The target is spore coat protein Z.

Target sequence: MSIEKGRKNFVCEALYDIKALQDVITNFHSKYYGQLLVKIVGSDTIPLFLITNNGAHLKLLDTDKQFETEYFRIESIDKERCRGTISLLRAYDYEGNETNSIADVVRLERTASEKSIELSSISAIQLLNPDLLKKKILIEPKW

Starting minibinder sequence: NDDDDSKPLEAKSFLSFLKHYAKPVISLSKIAGGEGGEEFAELLKLLLRLVKFLEAQNPTEEVKELKEKIQKAYEAASQ

In silico complex, binder last:
């Protein structure tokens, strides 16, 4: 196997395990400690950057809501084909405005926008703090 | 042009992420004990796989220490 193939398989394997961790957290049903674990980790999403082969962050556009983002959630990974489906996250600053500045981001928000990507075009993964997603998702509405 | 920057896992962010999840999972698995801890075994197994990916790329003492903590908790939870 070439060095380049080995690196690409490594990205696919890591993302597959990250997706699996999201699923285990989301579906954790421990009778003893399930609710406490969910409160502590705070989110069903592990936000991340994907770094393309030219060294830049992957940026994708959601034309329906007209926002561009470099923040993603892994939705599915086909490890054998090294392809994935990601969802786009919207980034907001302290004042609640959308921001393109990484330094200003304090909150991420899940969207329904998904894109298929060829993971062979991804050379690196950078993980982000799950606390960036609002814990409001974990609080059941009264209704 | 050294290609050290081409590492597939950005080490600082992966280490920070792994600590974020590992600390509470290890603590809760210890409190739950062997019988209550088995439900954490799947979480610990995934964290162990990810820290091993990071160690293969960045074998620092901090990464090795975290791996040892996760490994020990996984073994205890798996009994």
């Amino acid at each position: 196997m070439s060095i380049e193939k080995g690196r690409k398989n490594f990205v696919c394997e890591a993302l597959y395990d990250i997706k699996a961790l999201q699923d285990v957290i989301t579906n954790f049903h421990s009778k003893y400690y399930g609710q406490l674990l969910v409160k502590i980790v705070g989110s069903d999403t592990i936000p991340l950057f994907l770094i393309t082969n030219n060294g830049a962050h992957l940026k994708l556009l959601d034309t329906d809501k007209q926002f561009e983002t470099e923040y993603f959630r892994i939705e599915s990974i086909d490890k054998e084909r090294c392809r994935g489906t990601i969802s786009l996250l919207r980034a907001y600053d302290y004042e609640g405005n959308e921001t393109n500045s990484i330094a200003d981001v304090v909150r991420l928000e899940r969207t329904a926008s998904e894109k298929s990507i060829e993971l062979s075009s991804i050379s690196a993964i950078q993980l982000l703090n799950p606390d960036l997603l609002k814990k409001k998702i974990l609080i059941e509405p009264k209704w | 042009n050294d290609d050290d920057d081409s590492k597939p896992l950005e080490a600082k962010s992966f280490l920070s992420f792994l600590k974020h999840y590992a600390k509470p999972v290890i603590s809760l698995s210890k409190i739950a004990g062997g019988e209550g801890g088995e439900e954490f075994a799947e979480l610990l197994k995934l964290l162990l796989r990810l820290v091993k990916f990071l160690e293969a790329q960045n074998p620092t003492e901090e990464v090795k220490e975290l791996k040892e903590k996760i490994q020990k908790a996984y073994e205890a939870a798996s009994q």

All structures and binding outcomes here are computed rather than measured.

The first design makes two edits to the binder, Lys7→Asn and Leu46→Ile. Lys7, in a loop, only grazes the target's Ser123 and Ala124, while Leu46, in helix 2, rests against the target's Ala20, Leu21 and Val24. Relative to the running best, here the starting sequence, the pair is predicted to weaken the association with the target. Asn7 finds no lasting partner, Ile46 keeps its neighbours and adds target Asp17, and binder His20 reaches target Val41. These contacts do not explain the decline, and neither edit is kept.

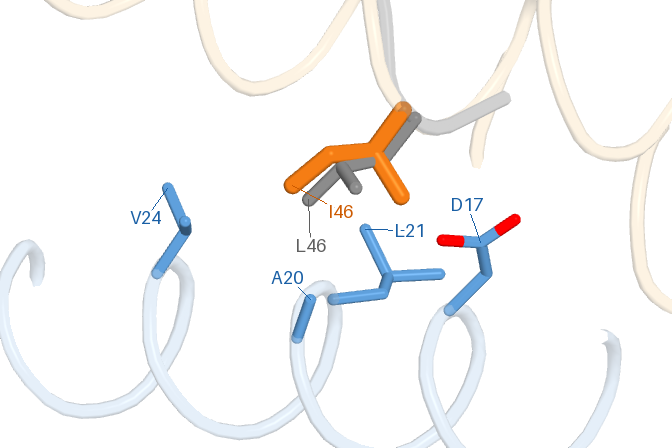
Leu46→Ile, with the old side chain in gray, the new one in orange, and target Asp17, Ala20, Leu21 and Val24 in blue. In every panel, a dashed line is a polar contact in that particular model; a bond that most other predictions lack is treated as absent in the text.

Phe17→Val shrinks a side chain in the binder's helix 1 that touches target Leu21, Ile46 and Leu127. For this edit, the predicted binding verdict is favorable. Val17 stays on target Leu127 and meets Pro130, giving up Leu21 and Ile46. A compact hydrophobic group may let the helix settle more comfortably than the ring does. This design becomes the running best.

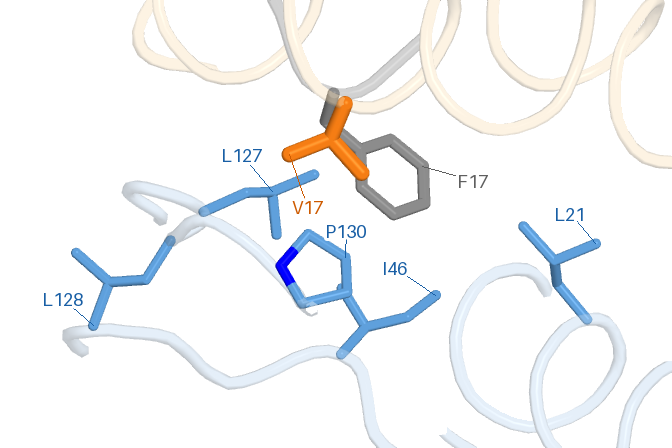
Phe17→Val beside target Leu21, Ile46, Leu127 and Pro130.

Lys7→Leu removes a charge from the binder's loop, where the lysine just brushes target Ala124. The variant shows poorer predicted binding. Leu7 makes no stable contact, and binder Pro8 and Glu10 lose their backbone hydrogen bonds to Ile125, in a target strand. The cost probably comes from disturbing this nearby pairing, so Lys7 stays.

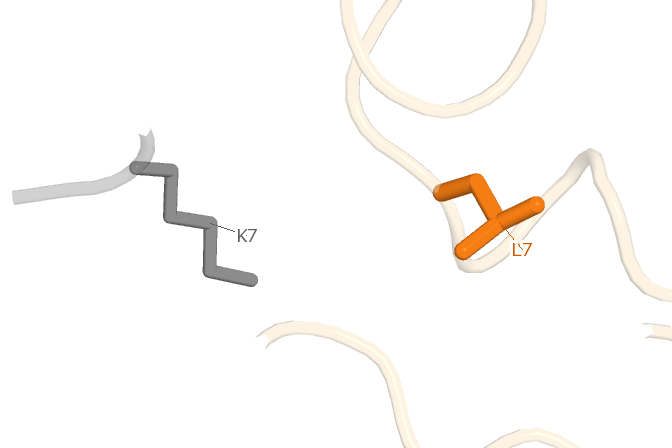
Lys7→Leu, with the old binder laid onto the new pose and no target residue near enough to draw.

Phe53→Val trims a ring in the binder's helix 2 that lies against target Phe10, Glu13 and Ala14. The edit is predicted to leave binding about the same. Val53 no longer reaches the target reliably, which suggests that the ring's contacts bring little net benefit. The running best is unchanged.

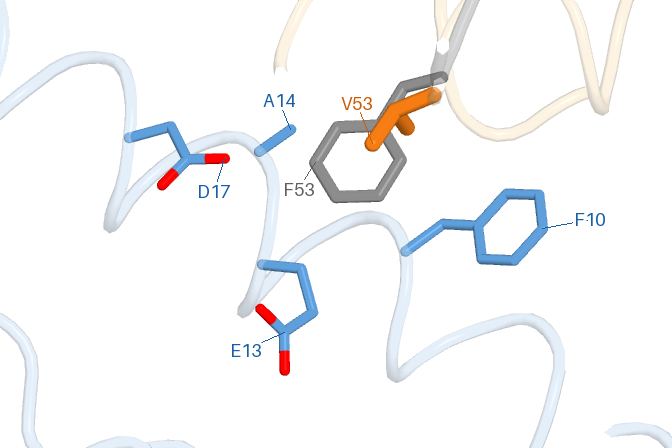
Phe53→Val near target Phe10, Glu13, Ala14 and Asp17.

Another edit is made at the same binder position, facing target Phe10, Glu13 and Ala14: Phe53→Met. The computed outcome for binding is an improvement. Met53 touches target Glu13 and Ala14 and gains no new partner, so contacts alone do not explain the result. Its long, flexible chain may fit this helical surface more easily than a rigid ring. Met53 joins Val17 in the running best.

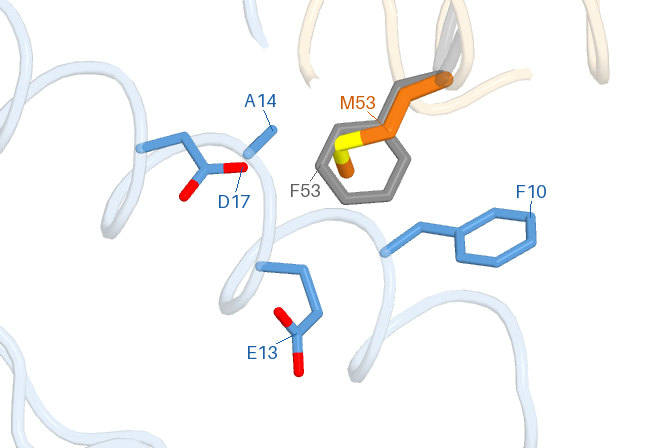
Phe53→Met near target Phe10, Glu13, Ala14 and Asp17.

Glu39→Asp shortens an acid in binder helix 2 that touches target Phe28 and Ser30, hydrogen bonding to Ser30 and the backbone of Lys31. Basically, the edit moves predicted binding nowhere. Asp39 still touches target Ser30 and bonds to Lys31, but loses the Phe28 contact and the Ser30 hydrogen bond. Those interactions appear dispensable, and the edit is not carried forward.

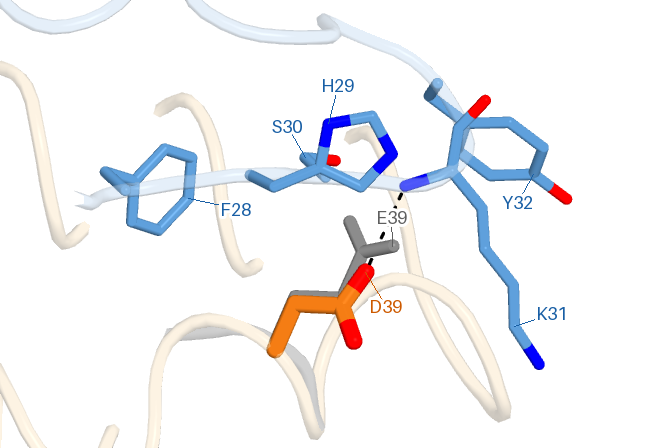
Glu39→Asp with target Phe28, His29, Ser30 and Lys31.

Leu50→Phe enlarges a side chain in binder helix 2 that sits against target Asp17 and Ile18. Relative to the running best, the edit greatly weakens the modelled association. Phe50 lies instead against target Ala20, Leu21 and Val24, and over in helix 1, binder Ser13 loses its hold on target Leu127. The ring probably cannot fit where leucine does and shifts the whole binder. Leu50 stays.

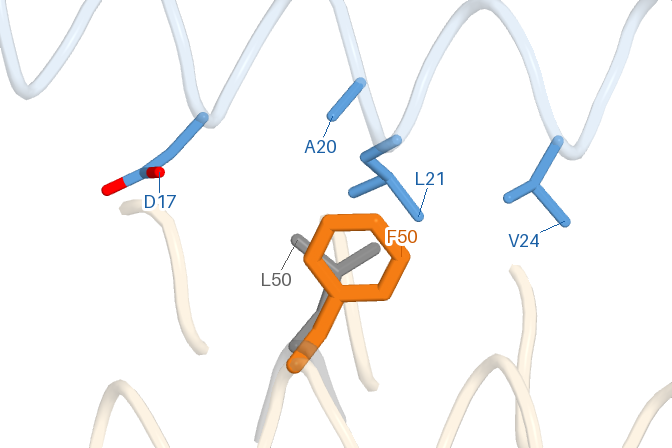
Leu50→Phe with target Asp17, Ala20, Leu21 and Val24, the old binder laid onto the new pose.

Ser13→Asn alters a residue in binder helix 1 that touches target Leu127 and hydrogen bonds to its backbone. Here the predicted verdict is neutral. Asn13 trades these interactions for contact with target Gln126, while binder Leu9 gains a contact with target Ile125 and binder Phe14 loses its own. The gains and losses may cancel, and the running best keeps serine.

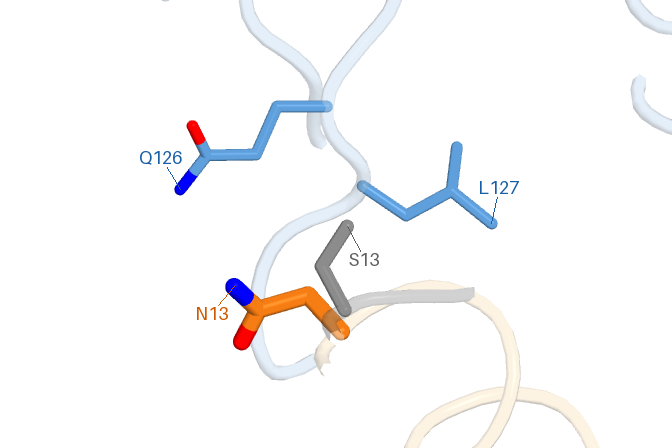
Ser13→Asn beside target Gln126 and Leu127.

The next design combines Pro24→Gly and Leu46→Ile. Binder Pro24, in helix 1, leans on target Ile40, and binder Leu46 on target Ala20 and Val24. This variant shows better predicted binding. Gly24 only skims the target, Ile46 meets target Asp17, Ala20 and Leu21, and binder Phe14, His20 and Tyr21 gain contacts with target Ala14, Val41 and Leu21, respectively. Removing a proline may let helix 1 seat more closely, but neither edit is tested alone, so the credit cannot be divided. Both enter the running best.

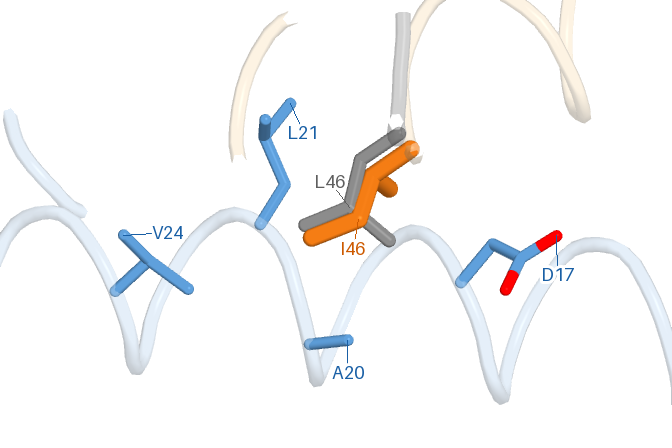
Leu46→Ile among target Asp17, Ala20, Leu21 and Val24.

Phe40→Met and Leu47→Ile change binder helix 2 where it touches target Phe28 and Leu21, respectively. The pair is predicted to leave binding essentially unchanged. Each new side chain keeps its predecessor's partner, so these sites seem to tolerate modest hydrophobic swaps. Neither edit is retained.

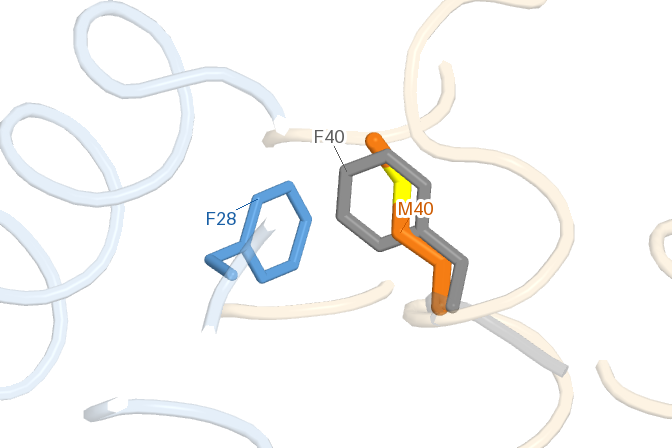
Phe40→Met next to target Phe28.

A charge reversal is made in the binder's loop: Glu10→Lys. The glutamate touches target Gln126 and pairs its backbone with that of target Ile125. The expected outcome for binding is no real change. Lys10 preserves both interactions and adds contact with target Ile51 and Ile125. The backbone pairing likely matters more than the charge, and the running best stands.

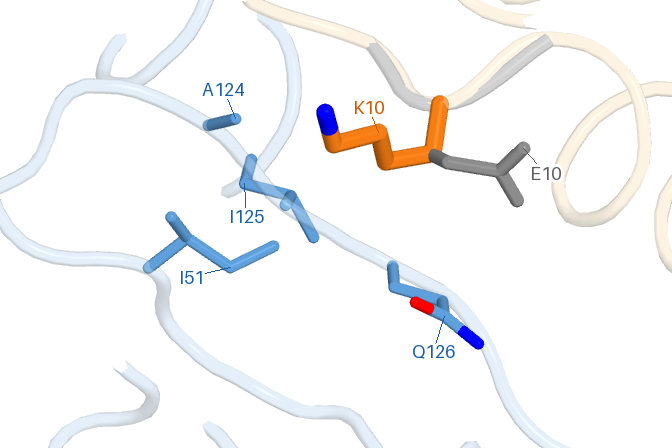
Glu10→Lys with target Ile51, Ala124, Ile125 and Gln126.

Glu10→Trp changes the same binder residue, alongside target Ile125 and Gln126, and comes with Ala32→Leu, where helix 1 meets target Tyr33. Together they push predicted binding downward. Leu32 still touches target Tyr33, but Trp10 turns to target Phe10. The loop's backbone bonds to target Ile125 disappear, as does binder Ser13's bond to target Leu127. The bulky tryptophan may draw the loop off the strand, though Leu32 could share the blame. Both edits are dropped.

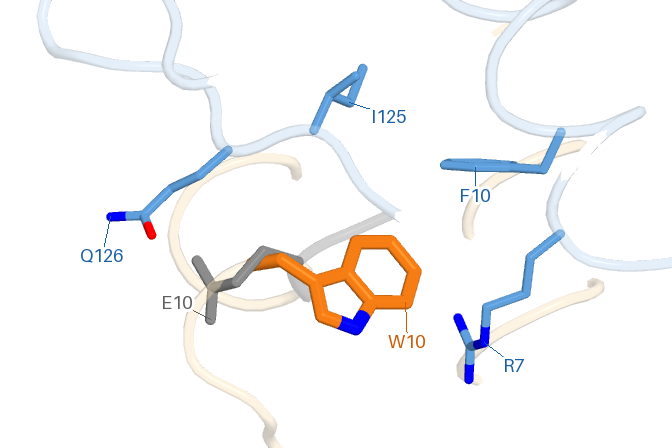
Glu10→Trp with target Arg7, Phe10, Ile125 and Gln126.

Glu10→His, again beside target Ile125 and Gln126, is paired with Tyr21→Met in binder helix 1. The tyrosine spans target Leu21, Ile25, Val41, Ile46 and Pro130 and hydrogen bonds to the backbone of Ser43. Relative to the running best, these edits hardly alter the modelled association. His10 keeps the glutamate's interactions, and Met21 still covers target Leu21, Val41 and Ile46, which may be enough. Neither is adopted.

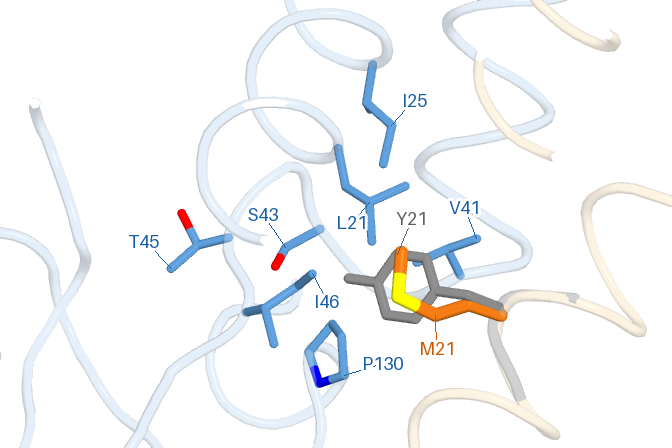
Tyr21→Met among target Leu21, Ile25, Val41, Ser43, Ile46 and Pro130.

Phe40→Leu replaces the binder ring that rests on target Phe28. The computed binding verdict is neutral. Leu40 keeps that contact, as methionine does, suggesting that a hydrophobic side chain serves here whether or not it is aromatic. Phe40 remains in the running best.

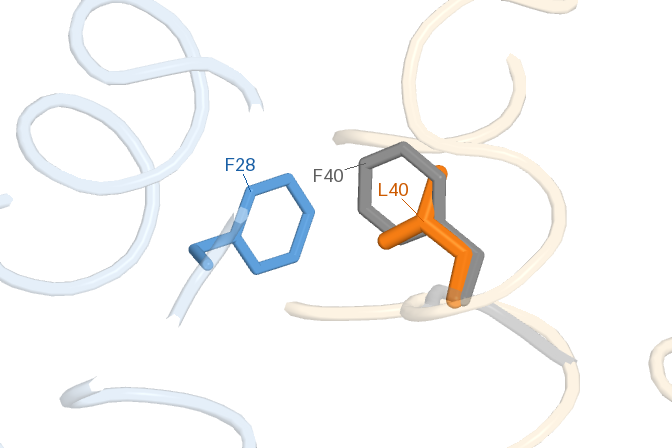
Phe40→Leu next to target Phe28.

Tyr21→Phe removes the binder hydroxyl near target Ser43, while Leu43→Phe enlarges a helix 2 residue touching target Leu21, Val24 and Ile25. The variant shows about the same predicted binding. Phe21 loses the bond to target Ser43 and the contact with Ile25 but keeps its other partners, and Phe43 extends to target Leu37. There seems to be room for a ring at binder position 43, unlike position 50. The running best stays as it is.

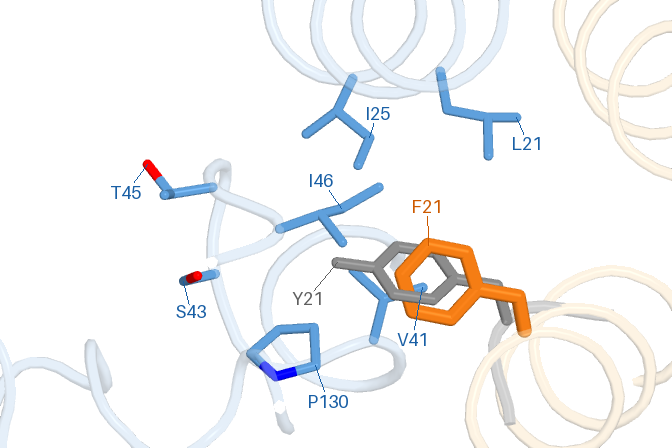
Tyr21→Phe among target Leu21, Ile25, Val41, Ser43, Ile46 and Pro130.

Phe14→Ile and Leu47→Lys come together. Binder Phe14, in helix 1, nestles among target Ala14, Ile18, Ile125 and Leu127, and binder Leu47 touches target Leu21. The pair is predicted to weaken binding sharply. Ile14 retains only target Leu127, Lys47 scarcely reaches target Leu21, and binder His20 and Tyr21 lose their hydrogen bonds to the target backbone. Losing a well-enclosed ring and placing a charge by a hydrophobic surface could each be costly, and this design cannot separate them. Both edits are discarded.

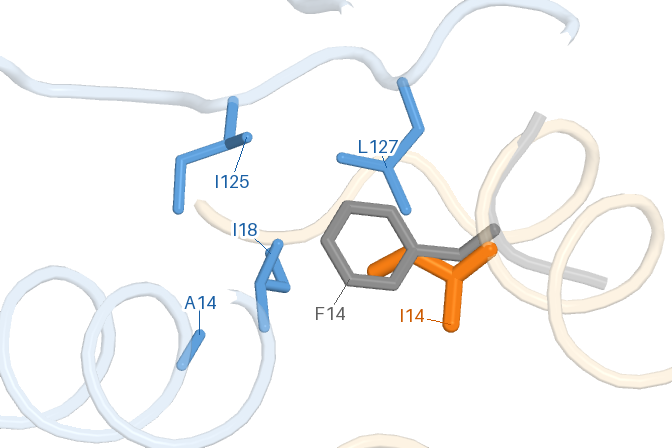
Phe14→Ile among target Ala14, Ile18, Ile125 and Leu127.

Ser13→Asn is made alongside Arg49→Lys. Binder Ser13 bonds to the backbone of target Leu127, and binder Arg49, in helix 2, forms a salt bridge with target Asp17. The predicted outcome for binding is no appreciable change. Asn13 again moves to target Gln126, and Lys49 touches Asp17 without the bridge. These polar bonds may add little because water competes for them. Neither edit is kept.

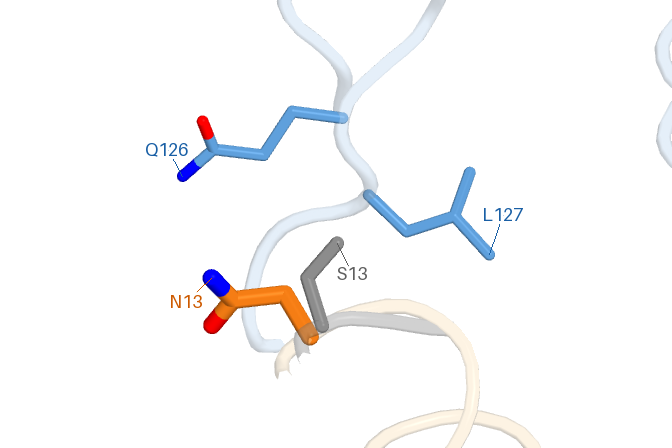
Ser13→Asn beside target Gln126 and Leu127.

Glu10→Lys, in the binder loop along target Ile125 and Gln126, is combined with Tyr21→Asn, which removes the ring covering the target's patch around Leu21, Val41 and Ile46. In effect, the pair pushes predicted binding neither up nor down. Lys10 maintains the backbone pairing, Asn21 touches only target Val41, and binder Glu39 gains a hydrogen bond to target His29. The tyrosine may matter less than its broad footprint suggests, although compensation is possible. The running best is unchanged.

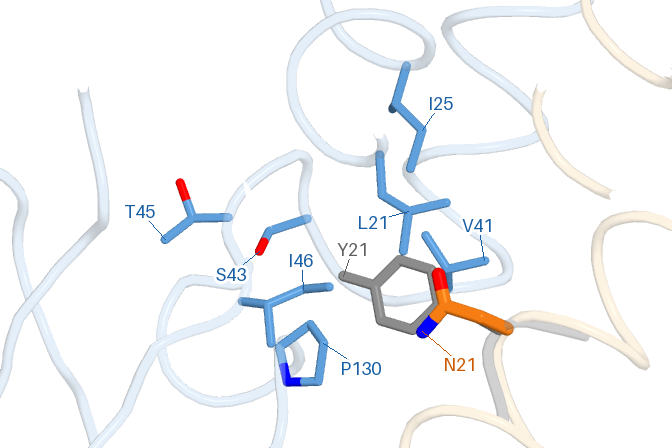
Tyr21→Asn among target Leu21, Ile25, Val41, Ser43, Ile46 and Pro130.

Met53→Val shortens the binder side chain that now touches target Phe10, Glu13 and Ala14. Relative to the running best, the edit leaves the predicted association much as it is. Val53 again has no persistent contact. Since valine roughly matches phenylalanine earlier and methionine here, any advantage of methionine may depend on the surrounding sequence. Met53 stays.

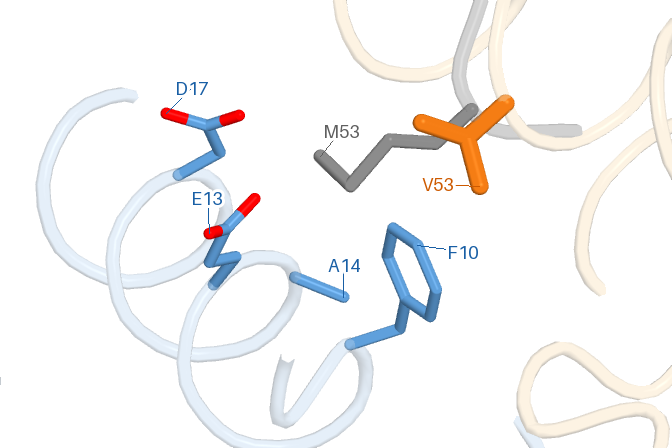
Met53→Val near target Phe10, Glu13, Ala14 and Asp17.

The best design overall carries Phe17→Val, Pro24→Gly, Leu46→Ile and Phe53→Met. It is predicted to bind far better than the starting design, and its interface is modelled with confidence.

Final sequence: NDDDDSKPLEAKSFLSVLKHYAKGVISLSKIAGGEGGEEFAELLKILLRLVKMLEAQNPTEEVKELKEKIQKAYEAASQ

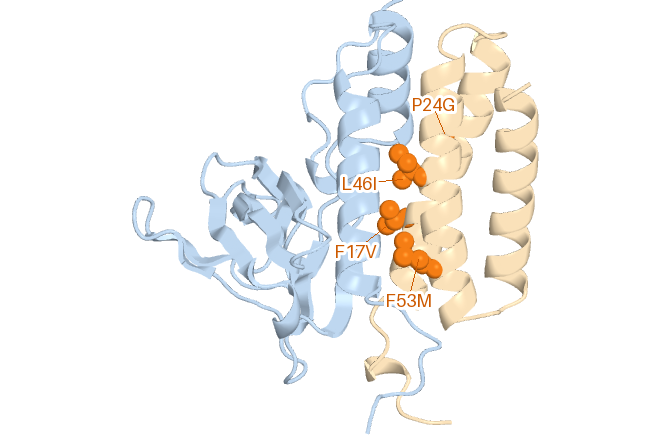
The whole final complex, with the target in pale blue, the binder in pale orange and the side chains that differ from the start as orange spheres.

For this target, the predictions favor two helices laid over a largely hydrophobic surface, with a loop paired against the target strand at Ile125. Binder Pro8 and Glu10 supply that pairing through their backbones. Glutamate, lysine and histidine at position 10 all preserve it, whereas the design containing tryptophan does not. Binder Lys7 is best left alone despite its faint contact.

The hydrophobic center appears to rest on binder Phe14, Leu43, Ile46, Leu47 and Leu50, around target Ile18, Leu21 and Leu127. The predictions favor leucine over a ring at binder position 50, and warn strongly against shrinking Phe14 while putting a charge at 47. They also favor compact valine at 17, glycine at 24 together with isoleucine at 46, and methionine over phenylalanine at 53.

Other binder positions allow more freedom. Position 40 accepts each hydrophobic side chain tried, and designs altering 13, 21, 39 and 49 give up hydrogen bonds or a salt bridge with little predicted effect. What the predictions favor most is a set of side chains sized so that both helices sit closely while the loop stays on the target's strand.